The site on this NAD(P)H-binding protein from Companilactobacillus sp. poses a problem of mixed chemistry. Its helices display a patch of aliphatic and aromatic side chains among lysines, arginines, glutamines and an aspartate, so a binder has to cover nonpolar surface while accommodating polar groups that would otherwise be satisfied by water. All structures and outcomes described here are computed predictions, and none has been tested in the laboratory.

The target sequence is: MSTLMIIASGSSIEEVLIEQILKRTQLKLILYLGNKKMVEKYQDNERITAIDGNVLKTQALTKAMKSADIIFADIHGIDMGAETKSIIVAMDQSRNNRLILLNTSKKTDSLNESIHLLNRFGIDHTEIQPQLTSNQAEGLKATSSDVVADQVIQLISE

The starting design, a minibinder of 85 residues, is: MIISKKEFKKELNRLFKEPESYEDIYKFFSSRANDEAKKILKKFSKKNLQLLVFYMEAFINEYEDEEKVDIDKLFKDLDKRIKER

A model of the two together, with the target as the first chain:
């Protein structure tokens, strides 16, 4: 039985992902959330460990990661570089080496810096960009969440 | 040694640039560390000095409310974290 850790921003993509994992797999989930309401939402599910935590707090992140087999992270915004460094430290300390990275923004410079850091530290990573994985000729925002979930489930089944 | 957090962040960013000389990392810390911290610093191979800088950047991000940083204490915390790895 594998455990997926989701380092989340609380987006609707992540809610769909959680739903699909619970429906379609036997995986256990660790939800590392900066949102107390999201923790309360999932606290009664025996397959889910929900933690109200800050991704920049590397000691707490490391402790949460020690039970995980695969890390999924939704990293965005101006702090992407700092969040990536924190995740790398936690993965190094917890001996995790598999990262699925979701980027919902178009900030390509910040993403490229994060990819560069991951490569420098030898972390096995896969990037998912919903706008790039949806058909650009069609508006697929509702299906973008489903496409992300399908891709994540395919990656963790391998 | 105690240094302002703002200045320390600036120096860590400078030291992390590739292909900066690893000697610059060693010189920066050895000139500012007490005897105990220098012993910890000497444990790092040349290849691991980037990891040292990277860990210290992560430590600073955890302490947003602090205005000053004790480098000698950071070396003790770093040594502990790396042993627990």
């Amino acid at each position: 039985m594998s455990t997926l850790m989701i380092i989340a921003s609380g987006s609707s993509i992540e809610e769909v992902l959680i739903e699909q994992i619970l429906k379609r797999t036997q995986l256990k989930l660790i939800l590392y959330l900066g949102n107390k309401k999201m923790v309360e939402k999932y606290q009664d599910n025996e397959r889910i460990t929900a933690i109200d935590g800050n991704v920049l707090k590397t000691q707490a992140l490391t402790k949460a990661m020690k039970s995980a087999d695969i890390i999924f992270a939704d990293i965005h915004g101006i702090d992407m570089g700092a969040e990536t460094k924190s995740i790398i430290v936690a993965m190094d300390q917890s001996r995790n080496n598999r990262l699925i990275l979701l980027n919902t923004s178009k900030k390509t410079d910040s993403l490229n810096e994060s990819i560069h850091l991951l490569n420098r530290f030898g972390i096995d990573h896969t990037e998912i960009q919903p706008q790039l994985t949806s058909n650009q000729a069609e508006g697929l925002k509702a299906t973008s969440s489903d496409v992300v979930a399908d891709q994540v489930i395919q990656l963790i089944s391998e | 040694m105690i240094i302002s957090k703002k200045e320390f962040k600036k120096e860590l960013n400078r030291l992390f640039k590739e292909p900066e000389s690893y000697e610059d990392i060693y010189k920066f810390f050895s000139s500012r560390a007490n005897d105990e911290a220098k012993k910890i610093l000497k444990k790092f191979s040349k290849k691991n000095l980037q990891l040292l800088v990277f860990y210290m950047e992560a430590f600073i991000n955890e302490y947003e409310d602090e205005e000053k940083v004790d480098i000698d204490k950071l070396f003790k915390d770093l040594d502990k974290r790396i042993k627990e790895r």

The binder lays its fourth helix across the site. From that helix, Phe54 rests among target Lys85, Ile88, Val89, Leu117 and Phe121, while Tyr55 lies against target Val89 and Gln93 and hydrogen-bonds to target Asp92. Binder Gln50, Glu57 and Glu62 make polar contacts with target Arg120, Lys85 and Thr58, respectively. A binder loop adds Phe16, and the fifth helix and tail add Arg81 and Arg85. Each design is made from, and compared with, the best one so far, called the reference.

The first change, p.Asn61Arg in the fourth helix, is predicted to improve binding. The asparagine only grazes target Leu56 and Ala82, whereas the arginine hydrogen-bonds to target Thr58. The likely benefit is that a nearly idle position now engages the target. Nearby contacts shift too, with binder Ala58 meeting target Thr58 and binder Glu62 letting go of target Lys57. This design becomes the reference.

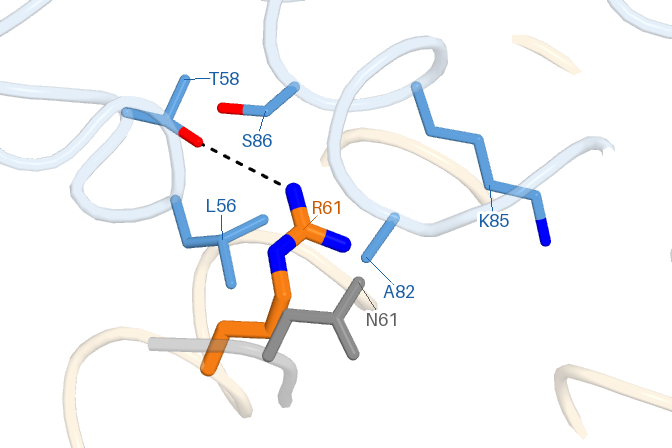
The change p.Asn61Arg, with the old side chain in gray, the new one in orange, and target Leu56, Thr58, Ala82, Lys85 and Ser86 in blue. Each close-up shows one of several predicted models, with close polar atoms joined by dashes; the text follows the consensus of the predictions, so the two can differ.

With p.Tyr55Phe, in the same helix, the design is predicted to bind far worse. In the reference, the tyrosine touches target Val89, Asp92 and Gln93 and hydrogen-bonds to the aspartate. The variant cannot be placed reliably on the target, so it offers no new contacts to inspect. Since phenylalanine lacks only the hydroxyl, the bond to target Asp92 is the probable loss. Tyr55 stays.

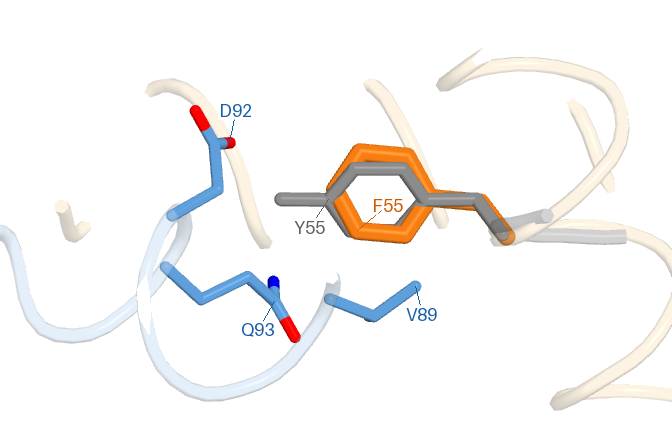
The change p.Tyr55Phe beside target Val89, Asp92 and Gln93.

Combining p.Phe16Ile, p.Tyr55Arg and p.Glu62Lys gives a design that scores far below the reference. Before the changes, binder Phe16 leans from its loop onto target Lys85 and Leu117, Tyr55 bonds to target Asp92, and Glu62 bonds to the backbone of target Thr58 and Gln59. Afterward, the model finds no dependable arrangement of the complex. Aromatic surface is removed, and lysine cannot accept hydrogen bonds as glutamate does, but the damage cannot be assigned to any one change. None is kept.

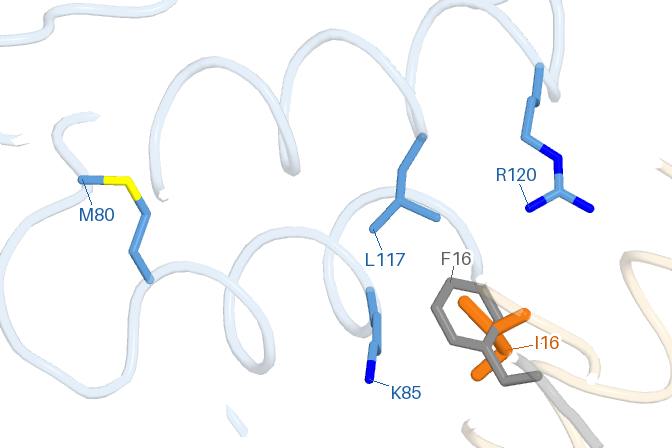
The change p.Phe16Ile with target Met80, Lys85, Leu117 and Arg120.

On its own, p.Glu62Gln is predicted to impair binding. The glutamate, late in the fourth helix, hydrogen-bonds to the backbone of target Thr58 and Gln59, while the glutamine makes only glancing contact with these residues and target Lys57. A target helix begins here, and the exposed backbone NH groups at the start of a helix generally favor a carboxylate. That may be why a neutral amide of similar size is a poor substitute. The reference keeps Glu62.

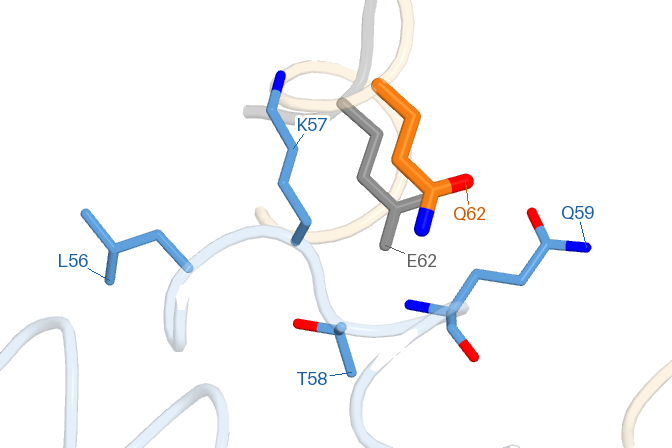
The change p.Glu62Gln next to target Leu56, Lys57, Thr58 and Gln59.

The design carrying p.Arg61Val scores about level with the reference. It exchanges the arginine's hydrogen bond to target Thr58 for nonpolar contact with target Leu56 and Lys57, and binder Arg81 picks up a bond to that threonine. Position 61 thus appears able to contribute through either packing or hydrogen bonding, with no strict need for a positive charge. Arg61 remains.

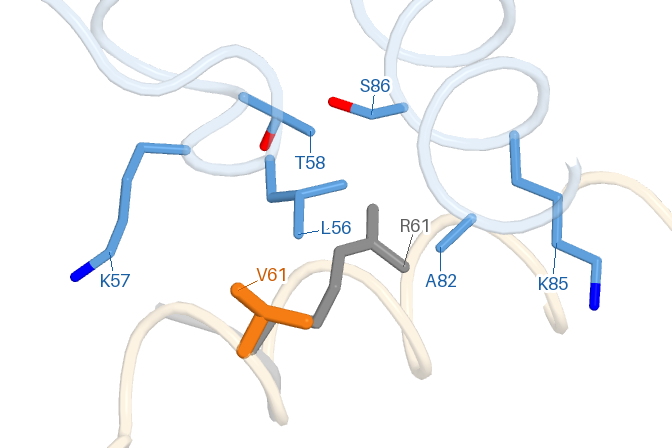
The change p.Arg61Val among target Leu56, Lys57, Thr58, Ala82, Lys85 and Ser86.

Introducing p.Phe54Gln in the fourth helix makes a poorer predicted binder. The phenyl ring spans target Lys85, Ile88, Leu117 and Phe121, and the glutamine loses touch with the isoleucine and leucine. A smaller, polar side chain presumably covers this hydrophobic patch less well. New contacts from binder Phe16 and Glu18 do not make up the difference, and the change is dropped.

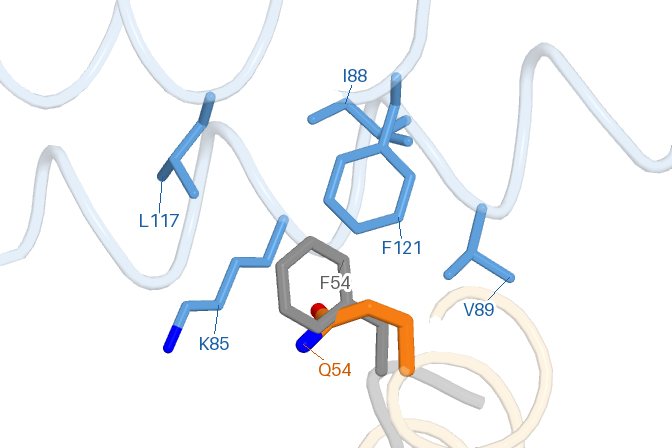
The change p.Phe54Gln with target Lys85, Ile88, Val89, Leu117 and Phe121.

In the fifth helix, p.Arg81Asn is predicted to impair binding. The arginine lies along target Gln59 and Gln93, which the asparagine scarcely reaches. Both length and charge are removed, although the fading contacts point toward length as the cause. The reference is unchanged.

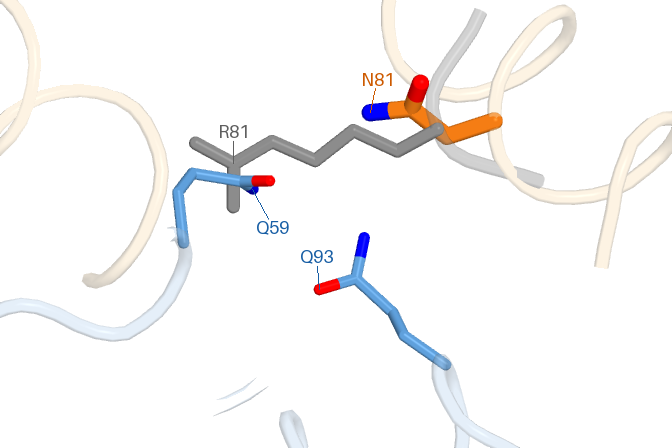
The change p.Arg81Asn near target Gln59 and Gln93.

At the same position, p.Arg81Met leaves predicted binding about the same. Methionine gives up target Gln59 but stays against target Gln93, with which it also forms a backbone hydrogen bond. Taken with the asparagine result, this suggests that position 81 needs enough reach to touch the target and can do without a charge. Arg81 stays in the reference.

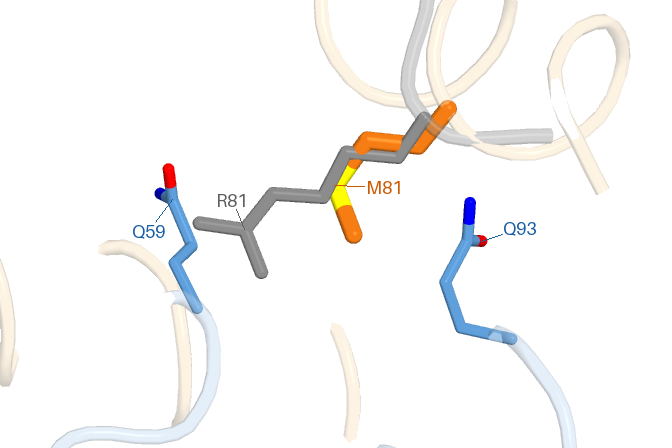
The change p.Arg81Met near target Gln59 and Gln93.

A design with p.Tyr55Lys, p.Glu57Lys and p.Glu84Ile is predicted to bind far worse. In the reference, binder Tyr55 bonds to target Asp92, Glu57 forms a salt bridge with target Lys85, and Glu84 in the fifth helix has a backbone hydrogen bond with target Lys66. No trustworthy binding geometry emerges for the variant. Losing the tyrosine could be enough, and setting a lysine opposite target Lys85 may add repulsion, but these effects are not separated. All three changes are discarded.

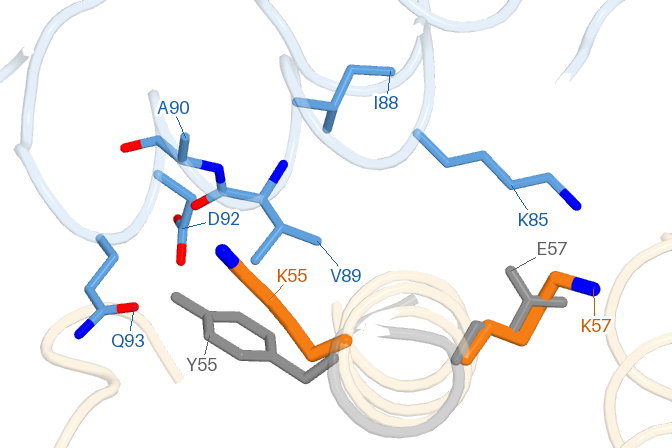
The changes p.Tyr55Lys and p.Glu57Lys, laid onto the earlier design's pose, with target Lys85, Ile88, Val89, Ala90, Asp92 and Gln93.

Together, p.Gln50Glu, p.Leu51Ile and p.Arg81Phe are predicted to improve binding. Early in the fourth helix, Glu50 turns a hydrogen bond with target Arg120 into a salt bridge, and Ile51 adds target Ile88 to the leucine's contacts with target Asp92 and Phe121. Binder Phe81 still touches target Gln59 and Gln93, gains a backbone hydrogen bond with the latter, and extends to target Thr62. Binder Tyr55 also gains a hydrogen bond to target Gln93. Better charge pairing and fuller packing are both plausible reasons, though no single change can be credited. All three enter the reference.

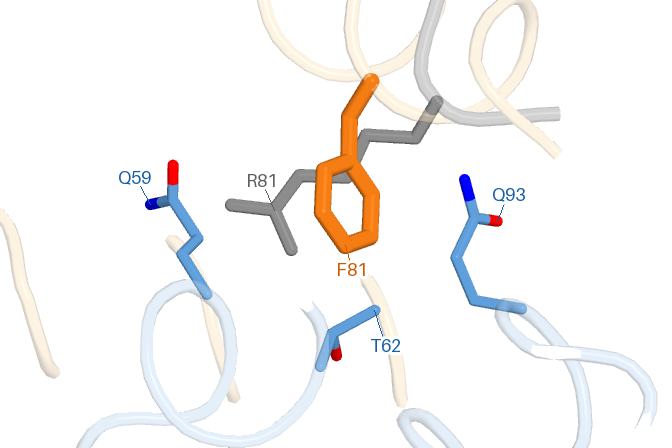
The change p.Arg81Phe with target Gln59, Thr62 and Gln93.

The set p.Phe29Leu, p.Arg61Lys and p.Phe81Met yields a far poorer predicted binder, whose position on the target is too uncertain to interpret. In the reference, binder Arg61 now touches target Leu56 and bonds to its backbone, and Phe81 covers target Gln59, Thr62 and Gln93. Phe29, in the binder's second helix, has no lasting contact with the target, so any effect there might act through the binder's own fold. Methionine at 81 and valine at 61 are tolerated in an earlier reference, but that does not identify the cause here. The set is rejected.

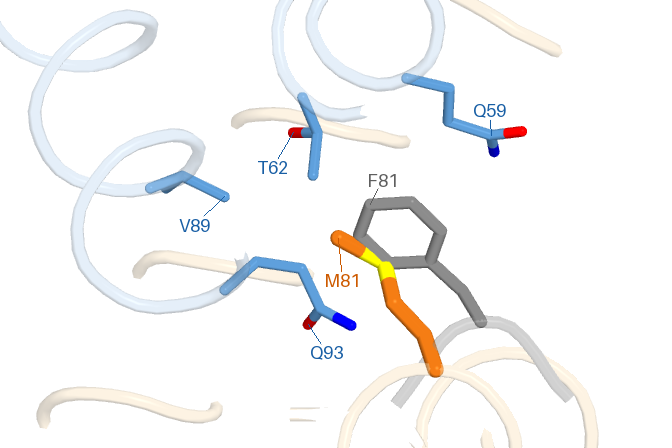
The change p.Phe81Met with target Gln59, Thr62, Val89 and Gln93.

Made in the current reference, p.Tyr55Phe scores far below it. This time the new contacts can be read: the ring still lies against target Val89 and Gln93, but the hydrogen bonds to target Asp92 and Gln93 are gone. Binder Phe16 and Ile51 also lose some of their packing. The ring alone is apparently insufficient, and the tyrosine is retained.

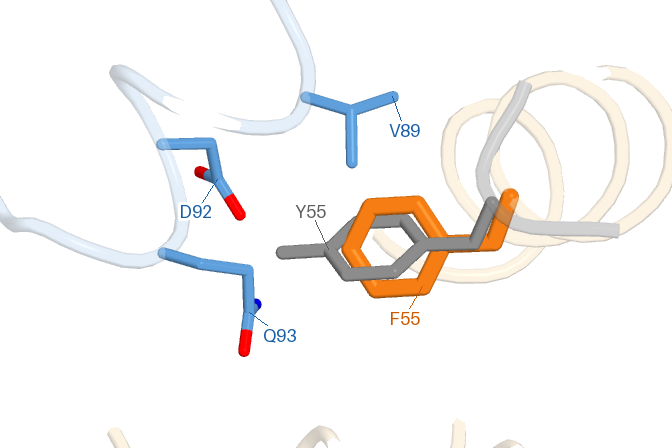
The change p.Tyr55Phe against target Val89, Asp92 and Gln93.

The change p.Asn48Gly, early in the fourth helix, is predicted to improve binding. Neither residue makes a consistent contact with the target, so local contacts do not explain the result. Elsewhere, a binder loop engages target Arg120, through a backbone hydrogen bond from Lys17 and a salt bridge from Glu18. Glycine may permit a small backbone adjustment that brings this loop closer, though that is conjecture. This design becomes the reference.

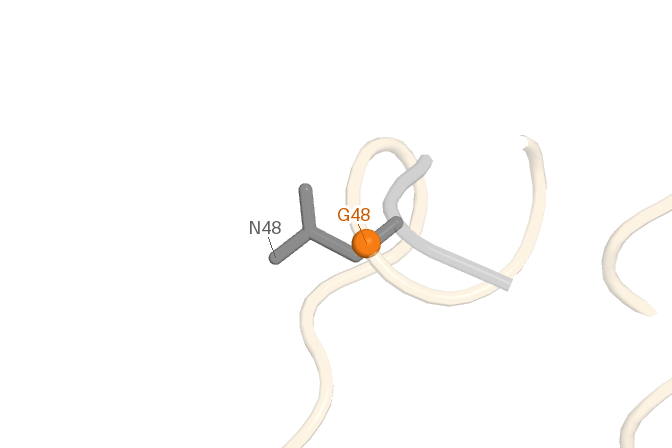
The change p.Asn48Gly, with no target residue close enough to be drawn.

With Gly48 in place, p.Tyr55Phe is again predicted to impair binding severely. The phenylalanine touches target Val89, Asp92 and Gln93 but cannot reproduce the tyrosine's hydrogen bonds to the aspartate and glutamine. The loop's new bonds to target Arg120 also disappear. Covering polar groups without giving them a partner is probably costly, even when packing increases nearby. Tyr55 is kept.

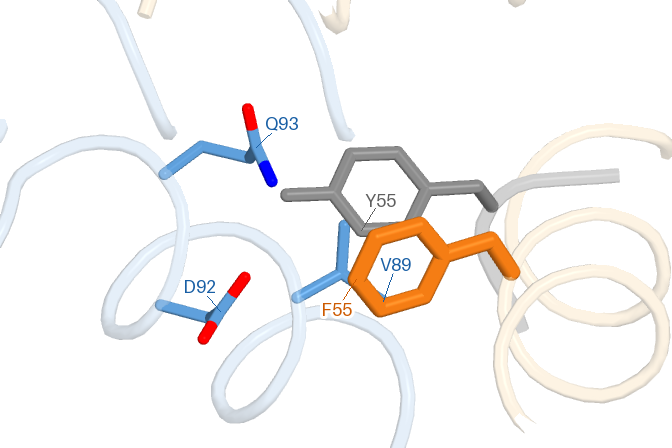
The change p.Tyr55Phe alongside target Val89, Asp92 and Gln93.

The design combining p.Tyr55Leu, p.Phe81Gln and p.Glu84Tyr scores far below the reference. Binder Leu55 keeps contact with target Val89 but has none of the tyrosine's hydrogen bonds. Gln81 replaces the ring's broad contact with a hydrogen bond to target Gln59, and Tyr84 loses the backbone bond with target Lys66 and merely brushes target Arg95. The result fits the other replacements of Tyr55, although all three changes may contribute. None is carried forward.

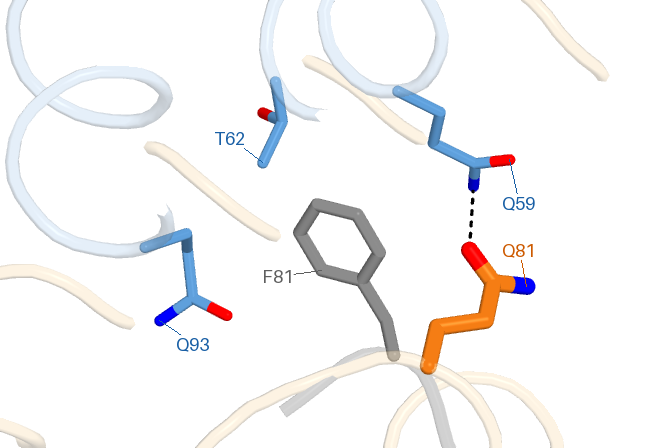
The change p.Phe81Gln with target Gln59, Thr62 and Gln93.

With p.Leu15Ala in the first helix, the design is predicted to bind worse. Neither side chain holds a contact with the target, yet binder Lys17 and Glu18 lose their bonds to target Arg120, and binder Ile51 parts from target Ile88. The leucine may support the adjoining loop from within the binder in a way that the smaller alanine cannot. Leu15 stays.

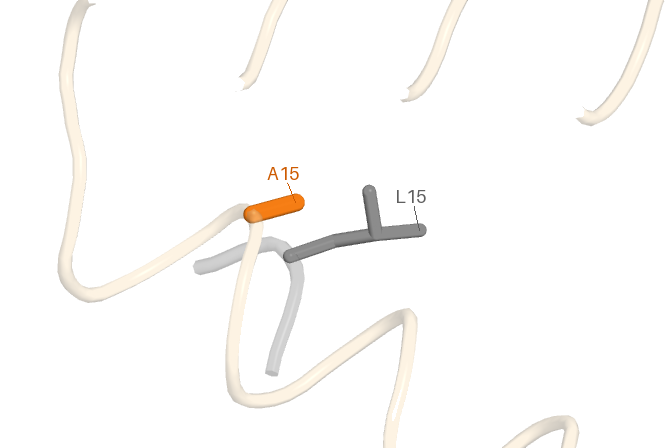
The change p.Leu15Ala, with no target residue near enough to be shown.

The best design overall carries p.Asn48Gly, p.Gln50Glu, p.Leu51Ile, p.Asn61Arg and p.Arg81Phe. It is predicted to bind far better than the starting design, and its interface is modelled with confidence.

Its sequence is: MIISKKEFKKELNRLFKEPESYEDIYKFFSSRANDEAKKILKKFSKKGLEILVFYMEAFIREYEDEEKVDIDKLFKDLDKFIKER

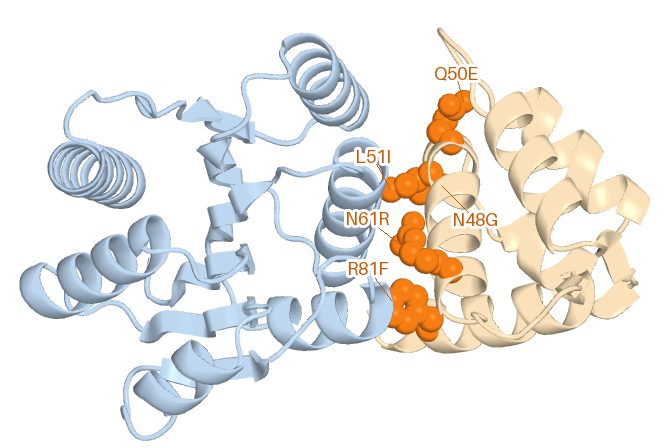
The whole final complex, with the target in pale blue, the binder in pale orange, and the side chains that differ from the start as orange spheres.

For this target, the predictions favor a helix with neighboring aromatic residues that do different jobs. Binder Phe54, flanked by Ile51 and Phe16, covers the hydrophobic patch of target Ile88, Leu117 and Phe121. Binder Tyr55 lies on target Val89 and offers its hydroxyl to target Asp92 and Gln93. That hydroxyl is the best-supported requirement, since removing it alone causes a large predicted loss in every background tried.

Around this center, the predictions favor a carboxylate at binder position 62, facing the backbone of target Thr58 and Gln59. Binder Glu18 and Glu50 pair with target Arg120, and binder Glu57 with target Lys85, although none of these is tested alone. Position 81 appears to need a long or bulky side chain that reaches target Gln93, while position 61 accepts arginine or valine. Away from the interface, glycine is preferred to asparagine at 48, and leucine to alanine at 15. The changes to avoid are replacing Tyr55, putting a polar residue at 54, neutralizing Glu62, shortening the side chain at 81, and trimming a hydrophobic residue merely because it does not touch the target.